# Nanobody design against Anaeromyxobacter ribosome hibernation promoting factor

Target sequence: MQVNITFRHLEPTEALKSHVKGRVEHVQRYIDRPSEAHAVLHVENLDHHAEITVKAGRFLLRGTARSADMYASIDQAADKIERQLKKHKEKLTNHYKSNGTPAPWAPVDVRHDVLDILEHPERPSHRVVKSKKFQARAMSVDEAILQLELLDAKFYVFQNAEDRAVNVVYRRDDGGFGLIEARPS

Starting nanobody (VHH), numbered sequentially along the chain: QVQLQESGGGLVQAGGSLRLSCAASGRTSDILAMGWFRQAPGKEREFVAAITSYSDYAKYVDSVKGRFTISRDNSKNTVYLEMNSLKPEDTAVYYCGATEKSFYYSLNPSNYDYWGQGTQVTVSS

Structure prediction before any mutation:
């Protein structure tokens, strides 16, 4: 497994690199394909944050954790990914055998901004505090729900394989899922 | 099913050294950590040291830090405890444990899934 590690506001050490690589190699045992992983380690105040992302075929799994100990945060983040691989073993195996979607449509670029609302009454405005870009992948609604769960995310933007429209699947407060469909008029 | 076999215990004078070995056999592929615990007569089993199966990261109880070193040889599925500058207070039965749980939980003996039979270490003055 190829493992890339990003350190932010924290000095890189070989001990941390070895710990990430070794723990993630154990996750590989639950993936029957070559895979790659990326870890982002950062410290904010006294909180040690670990975010690990593992690509397993066409799916991306994410685990995050924070604690007072970076080694613990790495292990907890990886534990979350391992649990998702075990929980969804059959679904992941079946989707590896799929030939995927029909011939690709035009790419759909997605920009996800996180905003901070400035509460100045004279000039109400907003500020972008995070921005991410990606392409909306073509998939079924069932695949999108699985991808949402594997990312442990609140929502997931994709192209619906049935109608070619951009859809968003999201997690409801009651633990269910919602689907937003956008159709041109 | 994992089986653990300790060796290397014995009688030694204060200031002396011993090396304990713990060989693991059976289905070891799911083991995430191995550790050493000790139990003196009339006391509960206490944590001594633990090491991950996947890195050189190790933890020690304060009373042995700087004197004991835990290491492993994955090719032999064996963990070692090098004990230097031994004191009479180190006298105990030393147990090797292995766990399939995260290393985060490796300091608590209740989180260990497998145990060896123990080896006696006696340090005389």
């Amino acid at each position: 497994m190829q493992v890339n590690i990003t350190f932010r506001h924290l000095e890189p050490t070989e001990a941390l690199k070895s710990h990430v690589k070794g723990r993630v190699e154990h996750v590989q045992r639950y993936i029957d394909r070559p895979s790659e992983a990326h870890a982002v380690l950062h410290v904010e105040n006294l909180d040690h944050h670990a975010e690990i992302t593992v690509k397993a075929g066409r799916f991306l799994l994410r685990g995050t954790a924070r604690s007072a100990d970076m080694y613990a945060s790495i292990d907890q983040a990886a534990d979350k990914i391992e649990r998702q691989l075990k929980k969804h073993k059959e679904k992941l195996t079946n989707h590896y055998k799929s030939n995927g979607t029909p011939a690709p449509w035009a790419p759909v670029d997605v920009r996800h901004d996180v905003l901070d609302i400035l509460e100045h009454p004279e000039r109400p405005s907003h500020r972008v505090v995070k921005s991410k870009k990606f392409q909306a992948r073509a998939m079924s609604v069932d695949e999108a729900i699985l991808q949402l769960e594997l990312l442990d995310a609140k929502f997931y933007v994709f192209q619906n394989a049935e109608d070619r429209a951009v859809n968003v699947v999201y997690r409801r407060d009651d633990g269910g899922f919602g689907l937003i469909e956008a159709r041109p008029s | 099913q994992v089986q653990l076999q300790e060796s290397g215990g014995g009688l030694v004078q204060a200031g002396g050294s011993l090396r304990l070995s713990c060989a693991a056999s059976g289905r070891t592929s799911d083991i995430l950590a191995m550790g050493w615990f000790r139990q003196a007569p009339g006391k509960e089993r206490e944590f001594v040291a633990a090491i991950t199966s996947y890195s050189d990261y190790a933890k020690y109880v304060d009373s042995v830090k700087g004197r004991f070193t835990i290491s492993r040889d994955n090719s032999k599925n064996t963990v070692y405890l090098e004990m230097n500058s031994l004191k009479p207070e180190d006298t105990a039965v030393y147990y090797c444990g292995a766990t399939e749980k995260s290393f985060y939980y490796s300091l608590n003996p209740s989180n260990y899934d497998y145990w060896g039979q123990g080896t006696q270490v006696t340090v005389s003055s």

All structures and binding changes described here were computed, and none was measured in the lab.

## 1. p.Ala33Thr

Ala33, in the binder's CDR1, had no stable target contact. Carrying p.Ala33Thr, the modelled complex appeared about as stable as the starting design, which remained the current lead. Thr33 did not engage the target either, although the binder's Ser102 now packed against target Asp75.

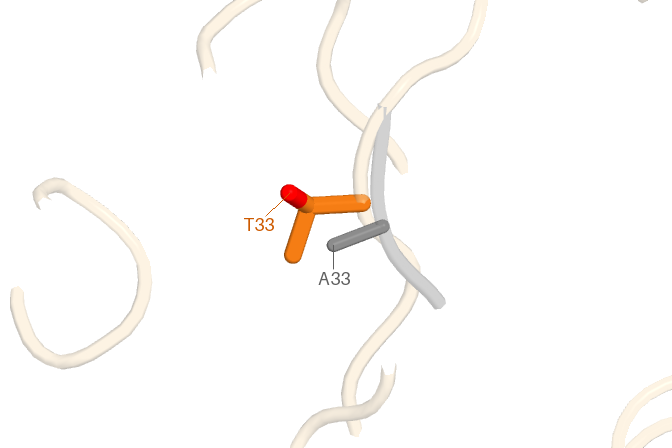
The p.Ala33Thr site, with the old side chain gray and the new one orange; target residues, blue in these close-ups, are too distant to appear. In every panel, a dashed line is a polar contact in that particular model; only those that persist from model to model count as bonds in the text.

## 2. p.Tyr54Arg

The binder's Tyr54 (CDR2) lay against the target's helical His19, Gly22, Arg23 and His26 and hydrogen-bonded to Asp75. The binder bearing p.Tyr54Arg was predicted to underperform the current lead by far. No reliable pose emerged. Arginine probably could not replace a flat ring lying over glycine, and would bring positive charge near target Arg23.

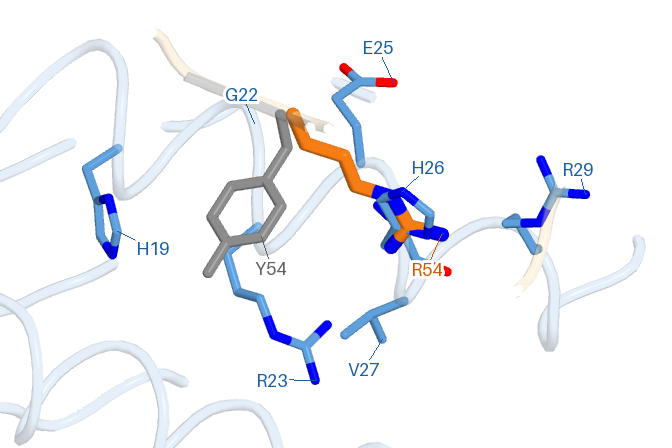
p.Tyr54Arg overlaid on the earlier pose, with target residues including His19, Gly22, Arg23 and His26.

## 3. p.Thr99Ser + p.Phe103Leu

In the binder's CDR3, Thr99 had no lasting target contact and Phe103 only grazed target Asp75. The predicted interface for the pair was better than the current lead's, and both substitutions were carried forward. Ser99 stayed off the target, Leu103 still grazed Asp75, and binder Ser102 gained packing against it. Smaller side chains may have let the loop settle, but neither can be credited alone.

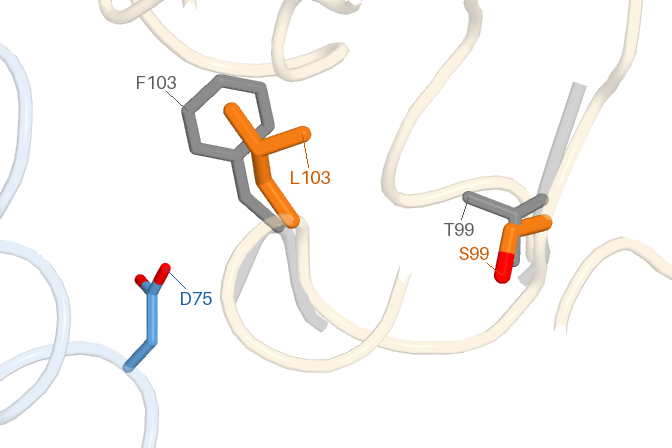
p.Thr99Ser + p.Phe103Leu, shown with target Asp75.

## 4. p.Ser55Tyr

The binder's Ser55 (CDR2) packed against target His19 and hydrogen-bonded to it. In the current lead, p.Ser55Tyr seemed highly unfavorable to predicted binding. The variant could not be placed with confidence, suggesting that this spot beside the helix suits a small polar group and lacks room for a ring.

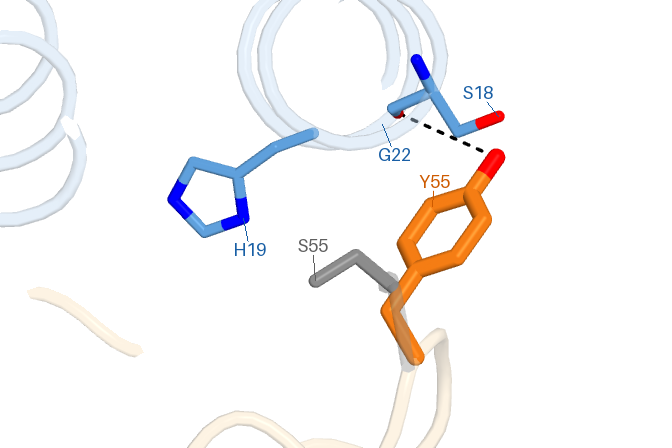
p.Ser55Tyr beside target Ser18, His19 and Gly22.

## 5. p.Tyr105Glu

The binder's Tyr105 (CDR3) only brushed target Gln76 and Asp79. For the p.Tyr105Glu variant, predicted affinity rose, and it became the current lead. Glu105 sat near Asp79, a like-charge pairing that would normally repel. However, binder Tyr104 gained packing on Asp75 and a hydrogen bond to Asp79, so the benefit may have come from seating this neighbor better.

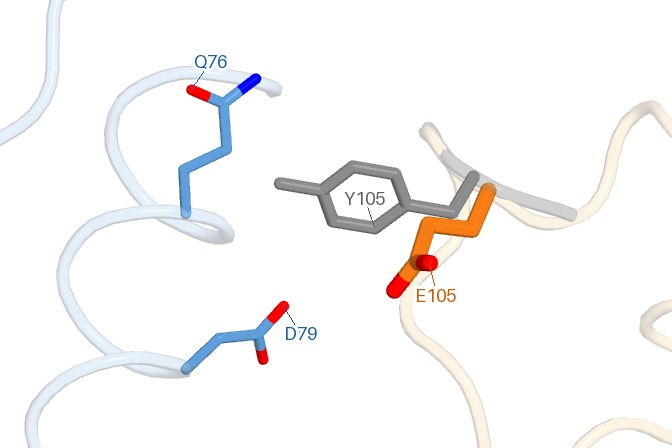
p.Tyr105Glu beside target Gln76 and Asp79.

## 6. p.Ser29Thr + p.Tyr54Pro

The binder's Ser29 (CDR1) hydrogen-bonded through its backbone to target Arg29, while Tyr54 covered the His19 to His26 patch and bonded to Asp75. Against the target, this form was predicted to perform far worse than the current lead. It had no dependable pose. Proline lacks tyrosine's ring face and hydroxyl and constrains the backbone, a plausible cause, though Thr29 may have contributed.

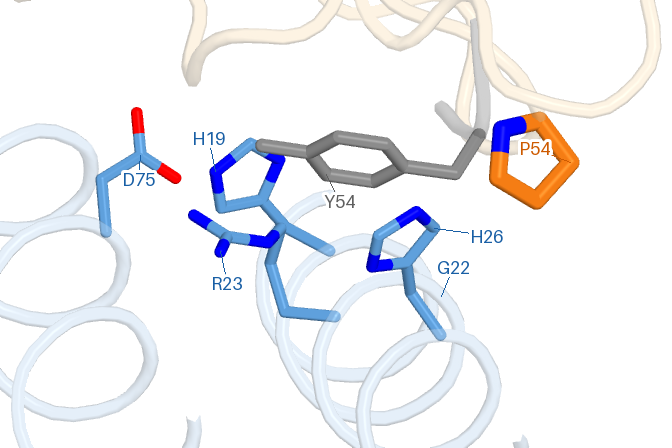
p.Tyr54Pro with target His19, Gly22, Arg23, His26 and Asp75.

## 7. p.Ile31Leu + p.Tyr54Thr

The binder's Ile31 (CDR1) lightly touched target His26, part of the patch under Tyr54. Carrying both substitutions, the modelled complex appeared far less stable than the current lead. Leu31 kept the light touch, and binder Ser29 gained hydrogen bonding to target Arg29. Thr54 still packed on Gly22, Arg23 and His26 but lost His19 and the Asp75 bond. Its shorter reach is the likelier cause, although it was not tested alone.

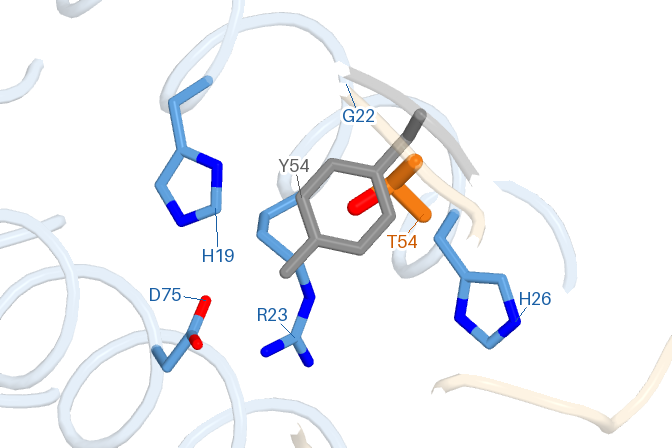
p.Tyr54Thr with target His19, Gly22, Arg23, His26 and Asp75.

## 8. p.Ala33Thr

The binder's Ala33, still without a stable target contact, was substituted again, now alongside Ser99, Leu103 and Glu105. The binder bearing p.Ala33Thr outperformed the current lead in the prediction and replaced it. Thr33 again stayed off the target, so contacts do not explain the gain. The contrast with design 1 suggests a dependence on the altered CDR3.

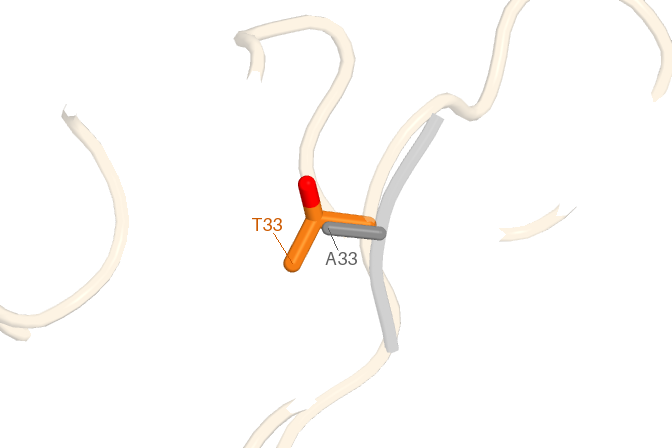
The p.Ala33Thr site, with no target residue near enough to draw.

## 9. p.Ser102Ile

The binder's Ser102 (CDR3) packed on target Asp75 and hydrogen-bonded to Asp79. The predicted interface for p.Ser102Ile was far worse than the current lead's. Ile102 packed on Asp75, Gln76 and Asp79 but lost the bond, and binder Tyr104 lost its hold on those same residues. A new salt bridge from binder Glu105 to target Arg83 did not compensate. The branched hydrocarbon probably suited this acidic patch poorly and displaced Tyr104.

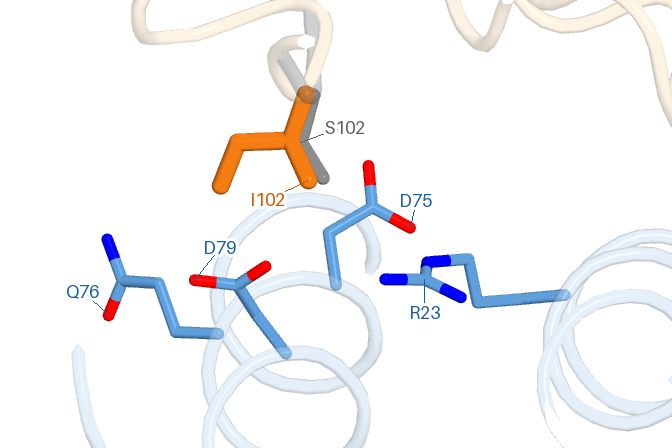
p.Ser102Ile with target Arg23, Asp75, Gln76 and Asp79.

## 10. p.Ser29Ile

The backbone of binder Ser29 now hydrogen-bonded to target His26 and Arg29. Placed in the current lead, p.Ser29Ile seemed strongly unfavorable to predicted binding. No convincing pose was found. Isoleucine offers the same backbone groups, so its bulk may have kept the loop from presenting them.

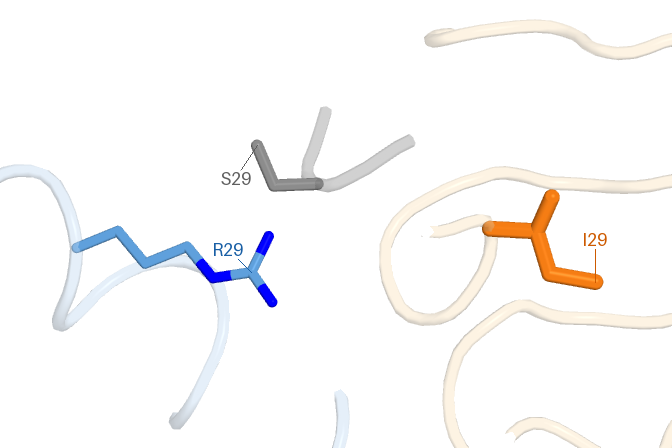
p.Ser29Ile overlaid on the earlier pose, beside target Arg29.

## 11. p.Leu32Phe

The binder's Leu32 (CDR1) rested against target Arg23 and His26. For the p.Leu32Phe variant, predicted affinity fell relative to the current lead. Phe32 touched the same residues, so the contacts do not account for the decline. The rigid ring may simply have fitted less well.

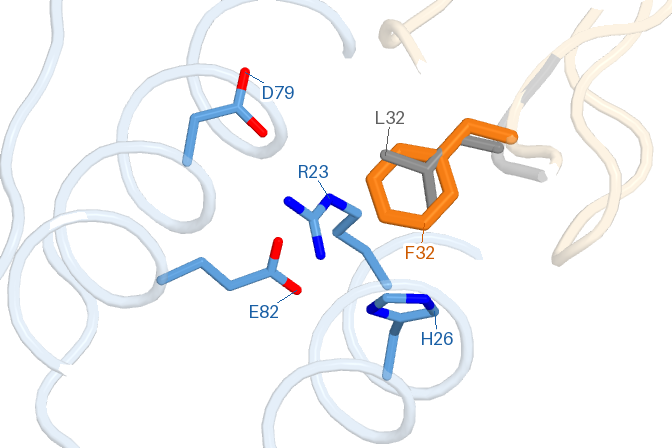
p.Leu32Phe with target Arg23, His26, Asp79 and Glu82.

## 12. p.Tyr57Ile + p.Ala58Thr

In the binder's CDR2, Tyr57 packed on target His19 and Tyr71 and hydrogen-bonded to the target's loop residue Asp69; Ala58 had no persistent contact. This form was predicted to perform far worse than the current lead. Its pose was uncertain. Losing the ring and hydroxyl at 57 is the likelier reason, though Thr58 cannot be excluded.

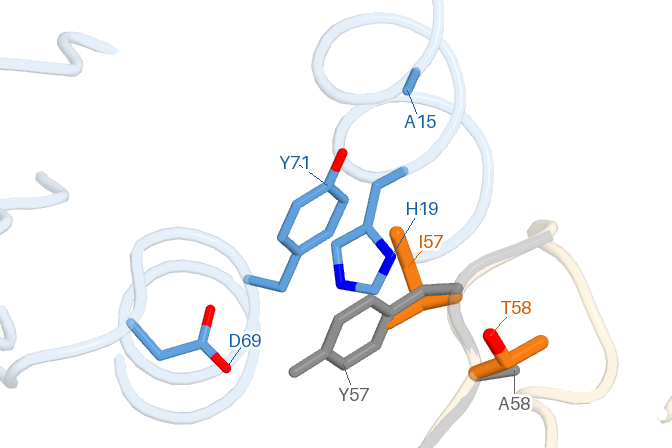
p.Tyr57Ile + p.Ala58Thr overlaid on the earlier pose, with target Ala15, His19, Asp69 and Tyr71.

## 13. p.Ser29Tyr + p.Ser55Glu

Binder Ser29 made backbone hydrogen bonds to target His26 and Arg29, and binder Ser55 bonded to and packed on His19. Carrying these substitutions, the modelled complex appeared much less stable than the current lead. No trustworthy pose resulted. Either could be responsible, since larger side chains at each position had already fared badly in designs 4 and 10.

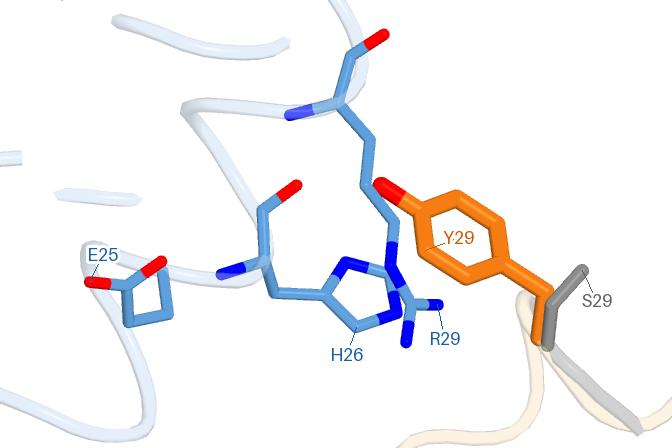
p.Ser29Tyr overlaid on the earlier pose, with target Glu25, His26 and Arg29.

## 14. p.Tyr104Leu + p.Glu105Thr

The binder's Tyr104 packed on target Ala72, Asp75 and Gln76 and hydrogen-bonded to Asp79, which Glu105 also lay near. The binder bearing both substitutions was predicted to fall far short of the current lead. Leu104 retained only Ala72, Thr105 made no stable contact, and binder Ser102 lost its Asp79 bond. Any relief of charge repulsion was probably outweighed by the lost packing and hydrogen bonds.

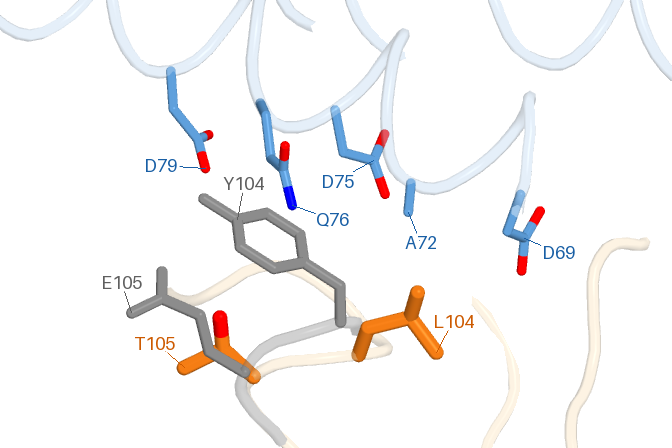
p.Tyr104Leu + p.Glu105Thr with target Asp69, Ala72, Asp75, Gln76 and Asp79.

## 15. p.Tyr104Arg

Binder Tyr104, spanning the target helix from Ala72 to Asp79, was next substituted alone. The predicted interface for p.Tyr104Arg was much poorer than the current lead's. The variant found no well-defined pose. Although arginine complements aspartate in charge, this site seems to depend on tyrosine's shape and hydroxyl placement.

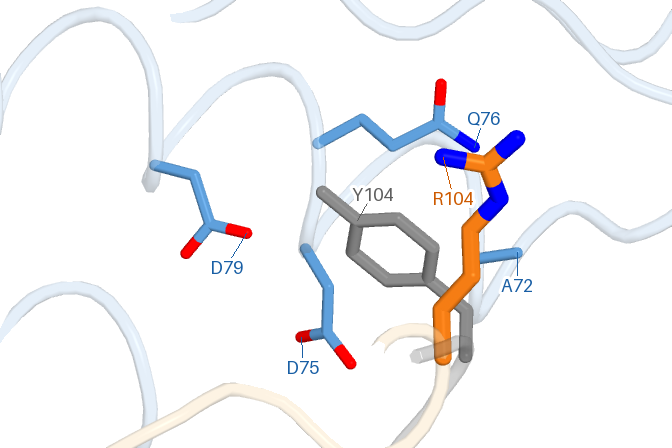
p.Tyr104Arg with target Ala72, Asp75, Gln76 and Asp79.

## What the target favors

Design 8 was the best overall, carrying p.Ala33Thr + p.Thr99Ser + p.Phe103Leu + p.Tyr105Glu. It had a confidently modelled interface and was predicted to bind far better than the starting design.

Final sequence: QVQLQESGGGLVQAGGSLRLSCAASGRTSDILTMGWFRQAPGKEREFVAAITSYSDYAKYVDSVKGRFTISRDNSKNTVYLEMNSLKPEDTAVYYCGASEKSLYESLNPSNYDYWGQGTQVTVSS

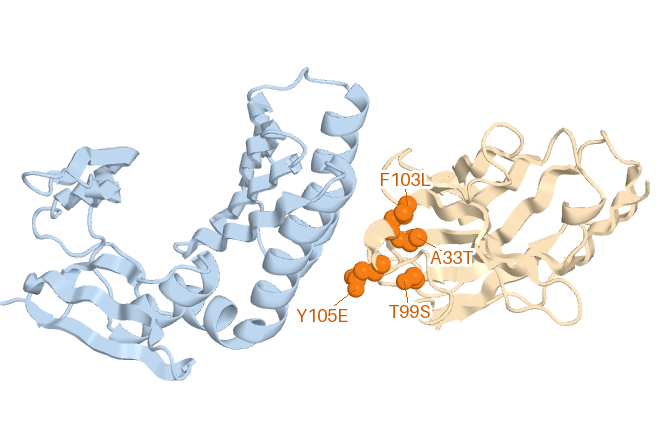
The final complex, with the target pale blue, the binder pale orange and the substituted side chains as orange spheres.

The predictions favor tyrosines at binder positions 54, 57 and 104, where rings lie on the target's helices and hydroxyls reach its Asp75, Asp69 and Asp79, respectively. They favor small serines at binder 29, 55 and 102, facing target His26 and Arg29, His19, and Asp79 in that order, and leucine over phenylalanine at binder 32. Binder Lys59 also formed a salt bridge with target Asp69 but was never varied.

The predicted gains came from positions with little or no target contact, possibly by helping the main contacts settle. The predictions argue against enlarging the interface serines or replacing those tyrosines with aliphatic or charged residues, even arginine beside the target's acidic patch.